# Editing a nanobody against a TrmB-family protein

The target is a transcription regulator TrmB N-terminal domain-containing protein from the TACK group.

Target sequence: MAKAANIKRKIQEEELLQILKEKGPLTRTELMEITGVPRTTLYDKLVKLILKGKVRKVPVKGNGRGRPKVYYEVVS

Starting nanobody, numbered sequentially rather than by an antibody scheme: QVQLQESGGGLVQAGGSLRLSCAASGSSVRINPVTWYRQAPGKQREWVATMFSSGRILYASSVEGRFTLSRDNAKNTVYLQMNSLKPEDTAVYYCNLYRGGVDYWGQGTQVTVSS

Predicted complex (target, then binder):
């Protein structure tokens, strides 16, 4: 199925949490690239998940040199 | 209008291999990032693998170790090498690019794995 229309993808908190469980830790950019959900929507959902204690920010993952990246991962 | 085109599908025996290609037609749109999905008859579309713009690659657990994504930047083409194929891999495979608020898909290529 080929689509060329502007599509604003949506995501529920539960879907985002599941993606992080399966594929995390991920940066917000990587989440956008997987989901097609706008970065601002992802930020809003991630903040809610962090406030609920379900997700945490991890400043560096596998980056031993250079500028740290922020990863998001589920809180076990 | 940019269209992605998948190729390389076909009929193969279990344990065999196929290499799928994803290319863009009629445009200078770079295929990056890229995601592969597949859809078997009667099932929901399933994520297979993503190559992020950074070059980092993730695979679904069902294909990890058997499938490999790669890219030829000179040809603006992405490849999905599928090894050790199983009947459960039978599906139409799609490449997808989301960029600049636009969602690009190909028409799909059929992969059929016989037991």
């Amino acid at each position: 199925m080929a689509k060329a229309a502007n599509i604003k993808r949506k995501i529920q908190e539960e879907e985002l949490l599941q993606i992080l469980k399966e594929k995390g830790p991920l940066t917000r950019t990587e989440l956008m690239e997987i989901t097609g959900v706008p970065r601002t929507t992802l930020y809003d959902k991630l903040v809610k998940l962090i406030l609920k204690g379900k997700v945490r920010k991890v400043p560096v993952k596998g980056n031993g040199r250079g500028r740290p990246k922020v990863y998001y991962e589920v809180v076990s | 209008q940019v269209q992605l085109q998948e190729s390389g599908g076909g009929l193969v025996q279990a344990g065999g291999s196929l290499r799928l290609s994803c290319a863009a037609s009629g445009s200078s749109v770079r295929i990056n990032p890229v995601t592969w999905y597949r859809q078997a008859p009667g099932k929901q579309r399933e994520w297979v693998a993503t190559m992020f713009s950074s070059g980092r690659i993730l695979y679904a657990s069902s294909v990890e170790g058997r499938f490999t994504l790669s890219r030829d930047n000179a040809k603006n083409t992405v490849y999905l090498q599928m090894n050790s194929l199983k009947p459960e891999d039978t599906a139409v495979y799609y490449c997808n690019l989301y960029r600049g608020g636009v969602d690009y898909w190909g028409q799909g290529t059929q992969v059929t794995v016989s037991s």

All structures and effects described here are computed predictions, not experimental measurements.

## 1. F52Y and R56T

With F52Y and R56T in CDR2, the variant is far less likely to bind than the starting parent, by the model. In the parent, binder Phe52 rests against target Leu26, Glu30, Glu33 and Ile34, while binder Arg56 forms a salt bridge with Glu30 and a hydrogen bond to the target's Pro25 backbone. Threonine lacks arginine's reach and charge, a plausible cost, but the variant cannot be placed reliably and either edit could be responsible.

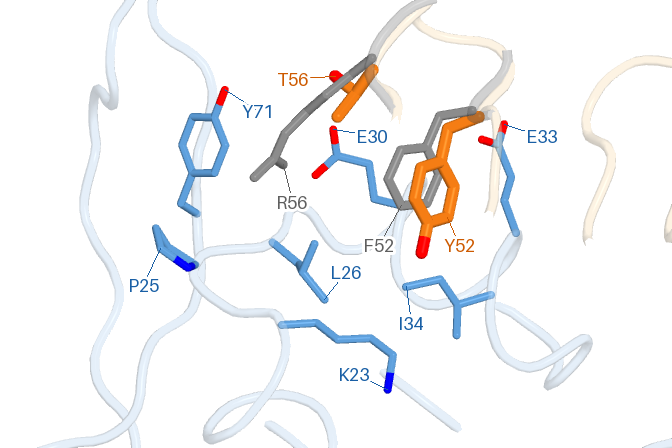
F52Y and R56T overlaid on the parent's pose, with old side chains gray, new ones orange, and target Lys23, Pro25, Leu26, Glu30, Glu33, Ile34 and Tyr71 blue. Each close-up shows one of several predicted models, with close polar atoms joined by dashes; the text follows the consensus of the predictions, so the two can differ.

## 2. F52Y and D103W

Pairing F52Y with the CDR3 edit D103W makes predicted affinity fall sharply. The parent's Asp103 forms a salt bridge with target Arg9, which a neutral tryptophan cannot supply, and tyrosine adds a hydroxyl to a ring with partly nonpolar surroundings. No dependable complex emerges to show which matters more.

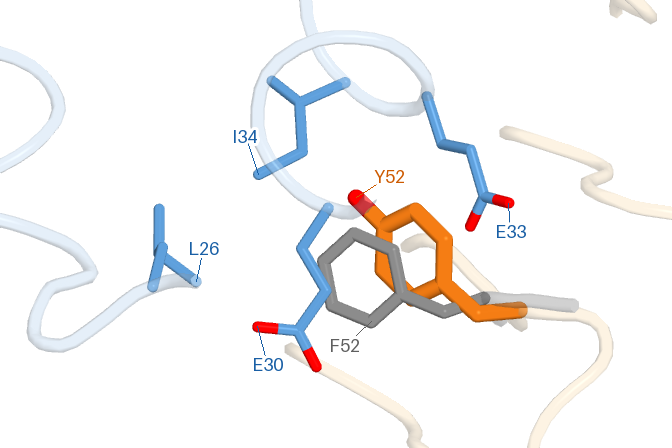
F52Y overlaid on the parent's pose, beside target Leu26, Glu30, Glu33 and Ile34.

## 3. F52W and R56N

The variant carrying F52W and R56N underperforms badly in silico. Tryptophan may be too bulky for the space binder Phe52 occupies, and asparagine cannot reproduce the charge pairing of binder Arg56 with target Glu30. Both reasons are inferences, since the variant's position on the target is uncertain.

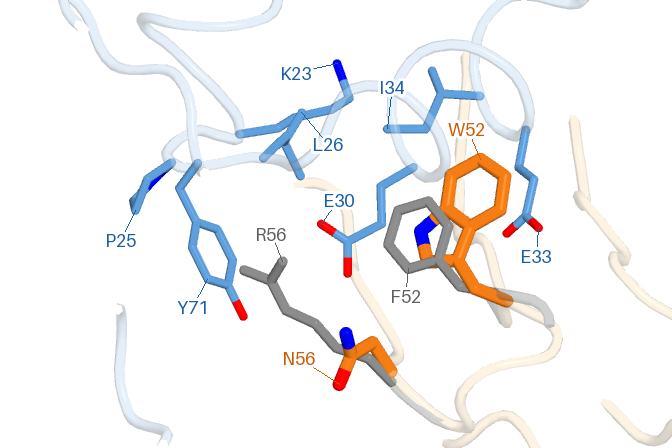
F52W and R56N overlaid on the parent's pose, near target Pro25, Leu26, Glu30, Glu33 and Ile34.

## 4. F52V and S53I

For the neighbouring edits F52V and S53I, the predicted effect is strongly negative. The parent's Ser53 hydrogen-bonds to target Glu33 through both backbone and side chain. Isoleucine has no hydroxyl to offer, and valine covers much less surface than phenylalanine. These losses may explain why no convincing binding arrangement appears.

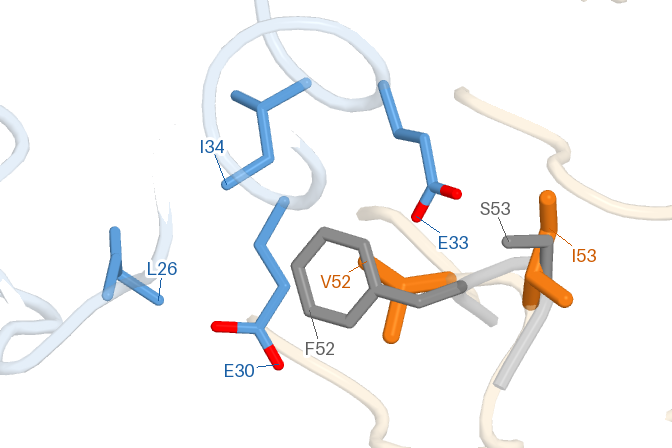
F52V and S53I with target Leu26, Glu30, Glu33 and Ile34.

## 5. Y98N and G101T

With Y98N and G101T in CDR3, predicted affinity rises, and this variant becomes the parent. Binder Tyr98 lies against target Gly36 and hydrogen-bonds to its backbone, whereas the replacement Asn98 only grazes target Met32, Glu33 and Gly36. Binder Thr101, like the glycine it replaces, makes marginal contact with target Asn6, and binder Val102 loses its packing against target Ala4. The contacts do not explain the gain.

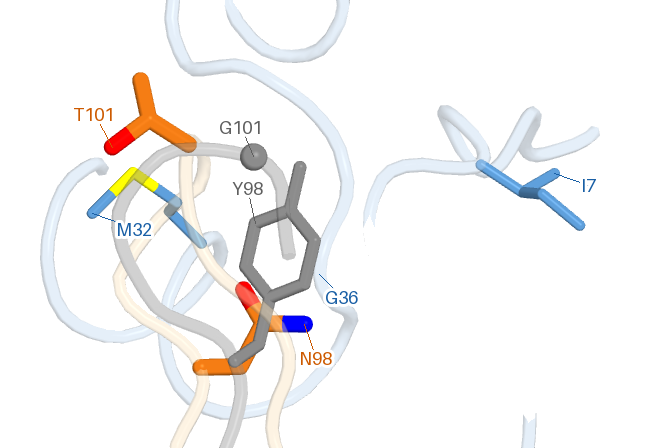
Y98N and G101T with target Ile7, Met32 and Gly36.

## 6. S53R and L58M

Adding S53R and L58M leaves the nanobody much less likely to bind, by the model. Arginine removes the hydroxyl that binder Ser53 offers target Glu33, while methionine replaces a leucine that only brushes target Lys23 and Leu26. A positive charge near a glutamate is chemically reasonable, and without a trustworthy pose the cause remains open.

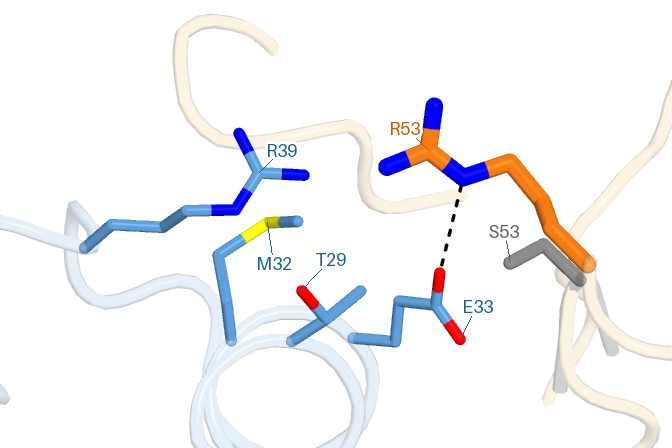
S53R with target Thr29, Met32, Glu33 and Arg39.

## 7. P33V, F52L and R99A

Together, P33V, F52L and R99A have a large negative predicted effect. In the parent, Pro33 of CDR1 sits against target Glu33, and Arg99 of CDR3 hardly reaches target Met32. Leucine keeps binder position 52 hydrophobic but gives up the flat ring, which may matter. However, the variant has no reliable placement, and the edits cannot be separated.

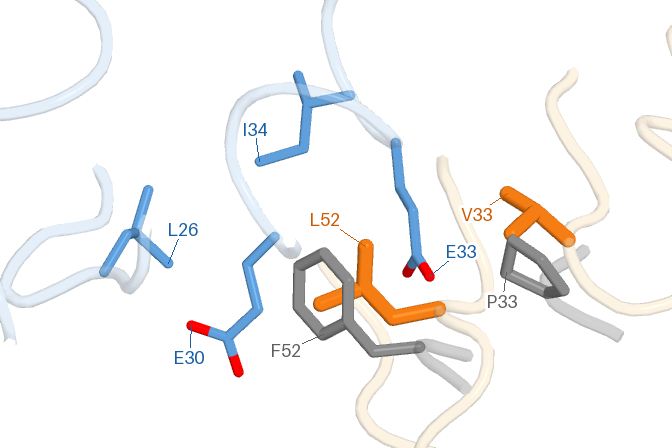
F52L and P33V with target Leu26, Glu30, Glu33 and Ile34.

## 8. N98D and T101G

The variant with N98D and the reversion T101G underperforms in silico. It adopts a different pose, in which binder Asp98 leaves the region around target Glu33 to meet target Pro59 and form a salt bridge with target Lys61. Binder Gly101 has no persistent partner. The added negative charge may suit that lysine better than the acidic original site, but a new salt bridge need not mean a better interface.

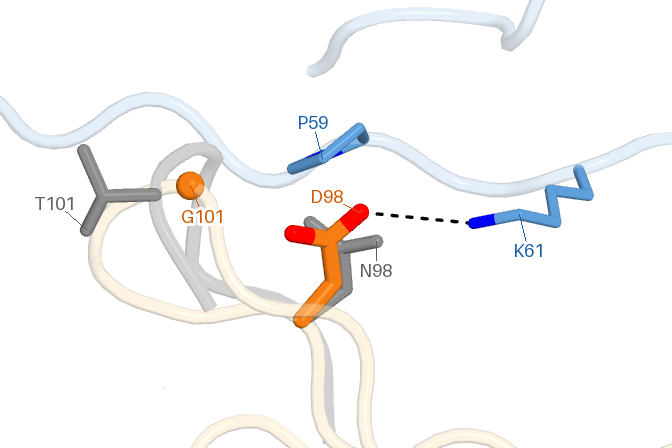
N98D and T101G near target Pro59 and Lys61, with the parent overlaid on the variant's pose.

## 9. P33I, T50S and F52R

With P33I, T50S and F52R, predicted affinity falls steeply. The parent's Thr50 only skims target Ile34, whereas its Pro33 and Phe52 both press against target Glu33. Although arginine might complement the nearby glutamates, it probably replaces the ring poorly against target Leu26 and Ile34. The modelled complex is too uncertain to confirm this.

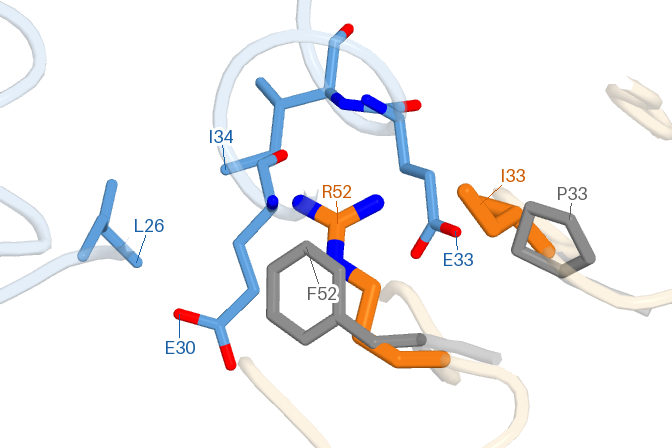
F52R and P33I overlaid on the parent's pose, beside target Leu26, Glu30, Glu33 and Ile34.

## 10. V29I and S53K

The edits V29I and S53K make binding far less likely, by the model. Binder Val29, in CDR1, has no lasting contact with the target, so any effect there may act through loop shape. Lysine removes serine's short side-chain hydrogen bond to target Glu33, and no credible pose shows whether anything compensates.

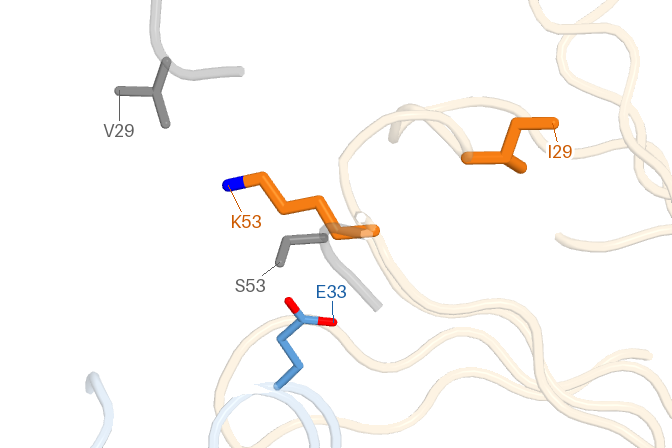
S53K and V29I with target Glu33.

## 11. F52Y, S53T and D103Y

Combining F52Y, S53T and D103Y has a negative predicted effect. Binder Thr53 preserves the hydrogen bonds to target Glu33. Binder Tyr103 meets target Gly36 and bonds to its backbone, whereas this parent's Asp103 only grazes target Ala5 and Asn6. Binder Trp47, Ser54 and Asn98 also gain contacts. Against these additions, Tyr52 loses phenylalanine's packing with target Ile34, though the contacts alone do not account for the decline.

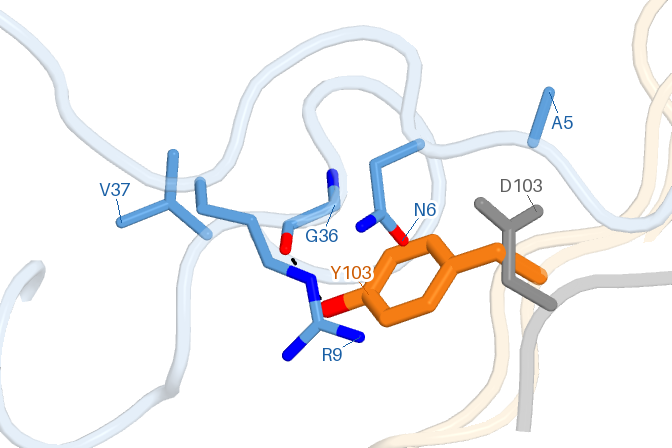
D103Y with target Ala5, Asn6, Arg9, Gly36 and Val37.

## 12. R99Y and G100L

Carrying R99Y and G100L in CDR3, this variant underperforms by a wide margin in silico. Both original residues make only glancing contact with target Met32, so lost packing is an unlikely explanation. No pose is well supported. Removing glycine's flexibility or arginine's charge might change how the loop approaches the target.

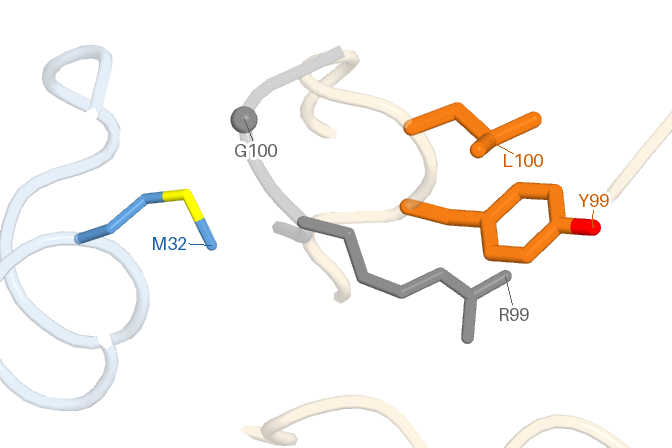
G100L and R99Y overlaid on the parent's pose, near target Met32.

## 13. P33G, F52P and D103Y

When P33G, F52P and D103Y come together, predicted affinity falls a long way. Glycine removes the binder side chain at position 33 that meets target Glu33, and proline at 52 sacrifices the aromatic ring while constraining the backbone. These seem likelier causes than replacing the lightly engaged Asp103, but the variant's contacts cannot be established.

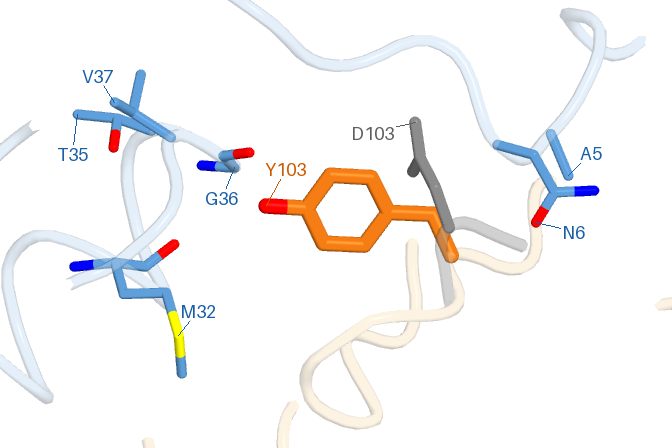
D103Y overlaid on the parent's pose, with target Ala5, Asn6, Met32, Thr35, Gly36 and Val37.

## 14. P33L and T50E

The variant with P33L and T50E outperforms the parent in silico and takes its place. In a shifted pose, binder Leu33 reaches target Ile34 as well as Glu33, extending the contact proline makes. Binder Glu50 trades threonine's faint contact with Ile34 for packing and a salt bridge with target Lys23, and framework Trp47 gains contact with target Glu22. Broader nonpolar packing and complementary charge could both contribute, as neither edit is tested alone.

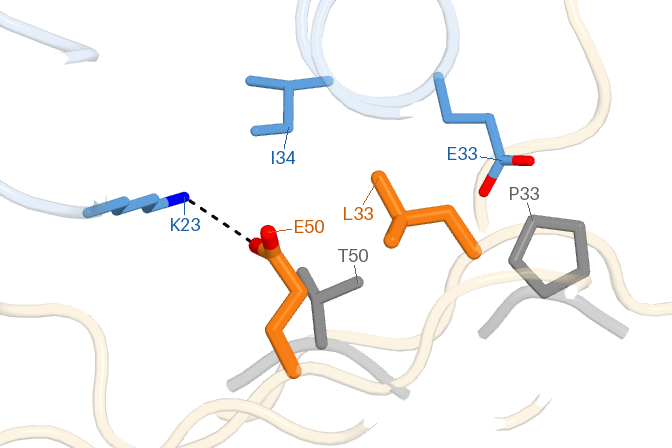
P33L and T50E with target Lys23, Glu33 and Ile34.

## 15. F52Y and G100I

On this parent, F52Y and G100I have a strongly negative predicted effect. Binder Tyr52 retains target Glu30, Glu33 and Ile34 but loses Leu26. Binder position 100 swaps a faint contact with target Gly36 for one with Ala5, and binder Asn98 gains a hydrogen bond to the Glu33 backbone. As in variant 11, tyrosine gives up a hydrophobic partner, suggesting that its hydroxyl fits poorly, although losing glycine may also cost something.

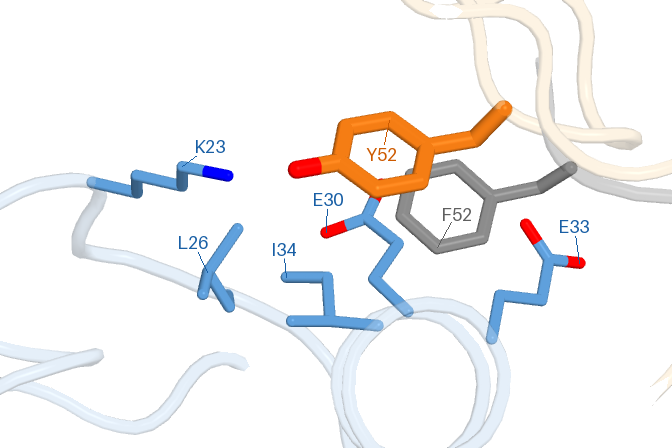
F52Y with target Lys23, Leu26, Glu30, Glu33 and Ile34.

## 16. I31D, S53R and D103Q

With I31D, S53R and D103Q, the nanobody is more likely to bind, by the model, and these edits are kept. Where binder Asp103 scarcely reaches target Lys3, Gln103 lies against target Ala5 and Ile7 and forms a backbone-to-backbone hydrogen bond with Ala5. The binder's Gln1 and Val2 also engage target Met1 and Ala2, and its Asn98 bonds to the target's Glu33 backbone. Neutral glutamine may suit its nonpolar neighbours better than aspartate would.

Binder Arg53 keeps the backbone hydrogen bond to Glu33 and replaces serine's side-chain bond with packing. Binder position 31 still has no steady partner, and binder Glu50 loses its packing with target Lys23 but keeps the salt bridge. S53R also appears in variant 6, so an edit's companions and parent evidently matter.

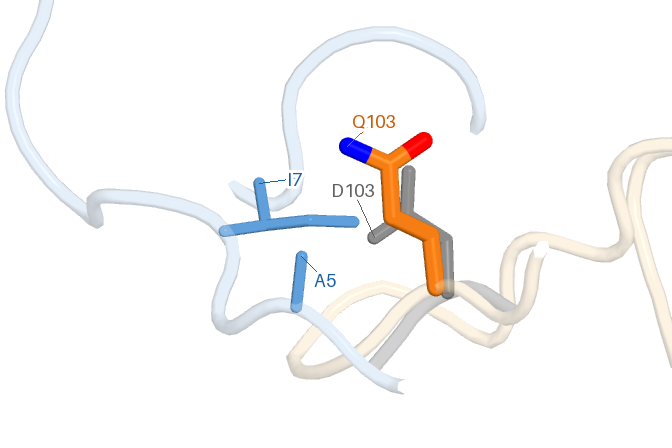
D103Q with target Ala5 and Ile7.

## What this target wants from a binder

Variant 16 is the best design overall and far outperforms the start in silico. It carries I31D, P33L, T50E, S53R, Y98N, G101T and D103Q.

Final sequence: QVQLQESGGGLVQAGGSLRLSCAASGSSVRDNLVTWYRQAPGKQREWVAEMFRSGRILYASSVEGRFTLSRDNAKNTVYLQMNSLKPEDTAVYYCNLNRGTVQYWGQGTQVTVSS

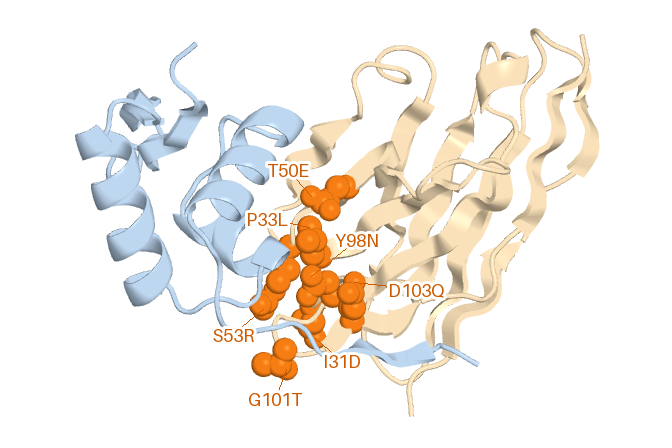
The final complex, with the target pale blue, the binder pale orange, and side chains that differ from the start as orange spheres.

The predictions favor an interface centred on binder Phe52, whose ring covers target Leu26, Glu30, Glu33 and Ile34, with a hydrophobic Leu33 alongside. Complementary charges flank it: binder Arg56 pairs with target Glu30, and binder Glu50 with target Lys23, which framework Trp47 also contacts. Binder position 53 supplies a backbone hydrogen bond to Glu33, with serine or, in a suitable context, arginine.

In CDR3, the favored design has neutral polar residues at 98, 101 and 103. In the confidently modelled final complex, binder Asn98 bonds to the backbone of target Glu33 and Ile34. Binder Thr101, Gln103 and Trp105 pair backbone to backbone with target Ile7, Ala5 and Lys3, much like adjacent strands in a sheet.

The predictions argue against replacing binder Phe52, shortening and neutralizing Arg56, placing aspartate at 98, or putting a bulky residue at Gly100. Every variant with such an edit underperforms in silico, though always alongside other edits, so the often repeated result at Phe52 is the best supported.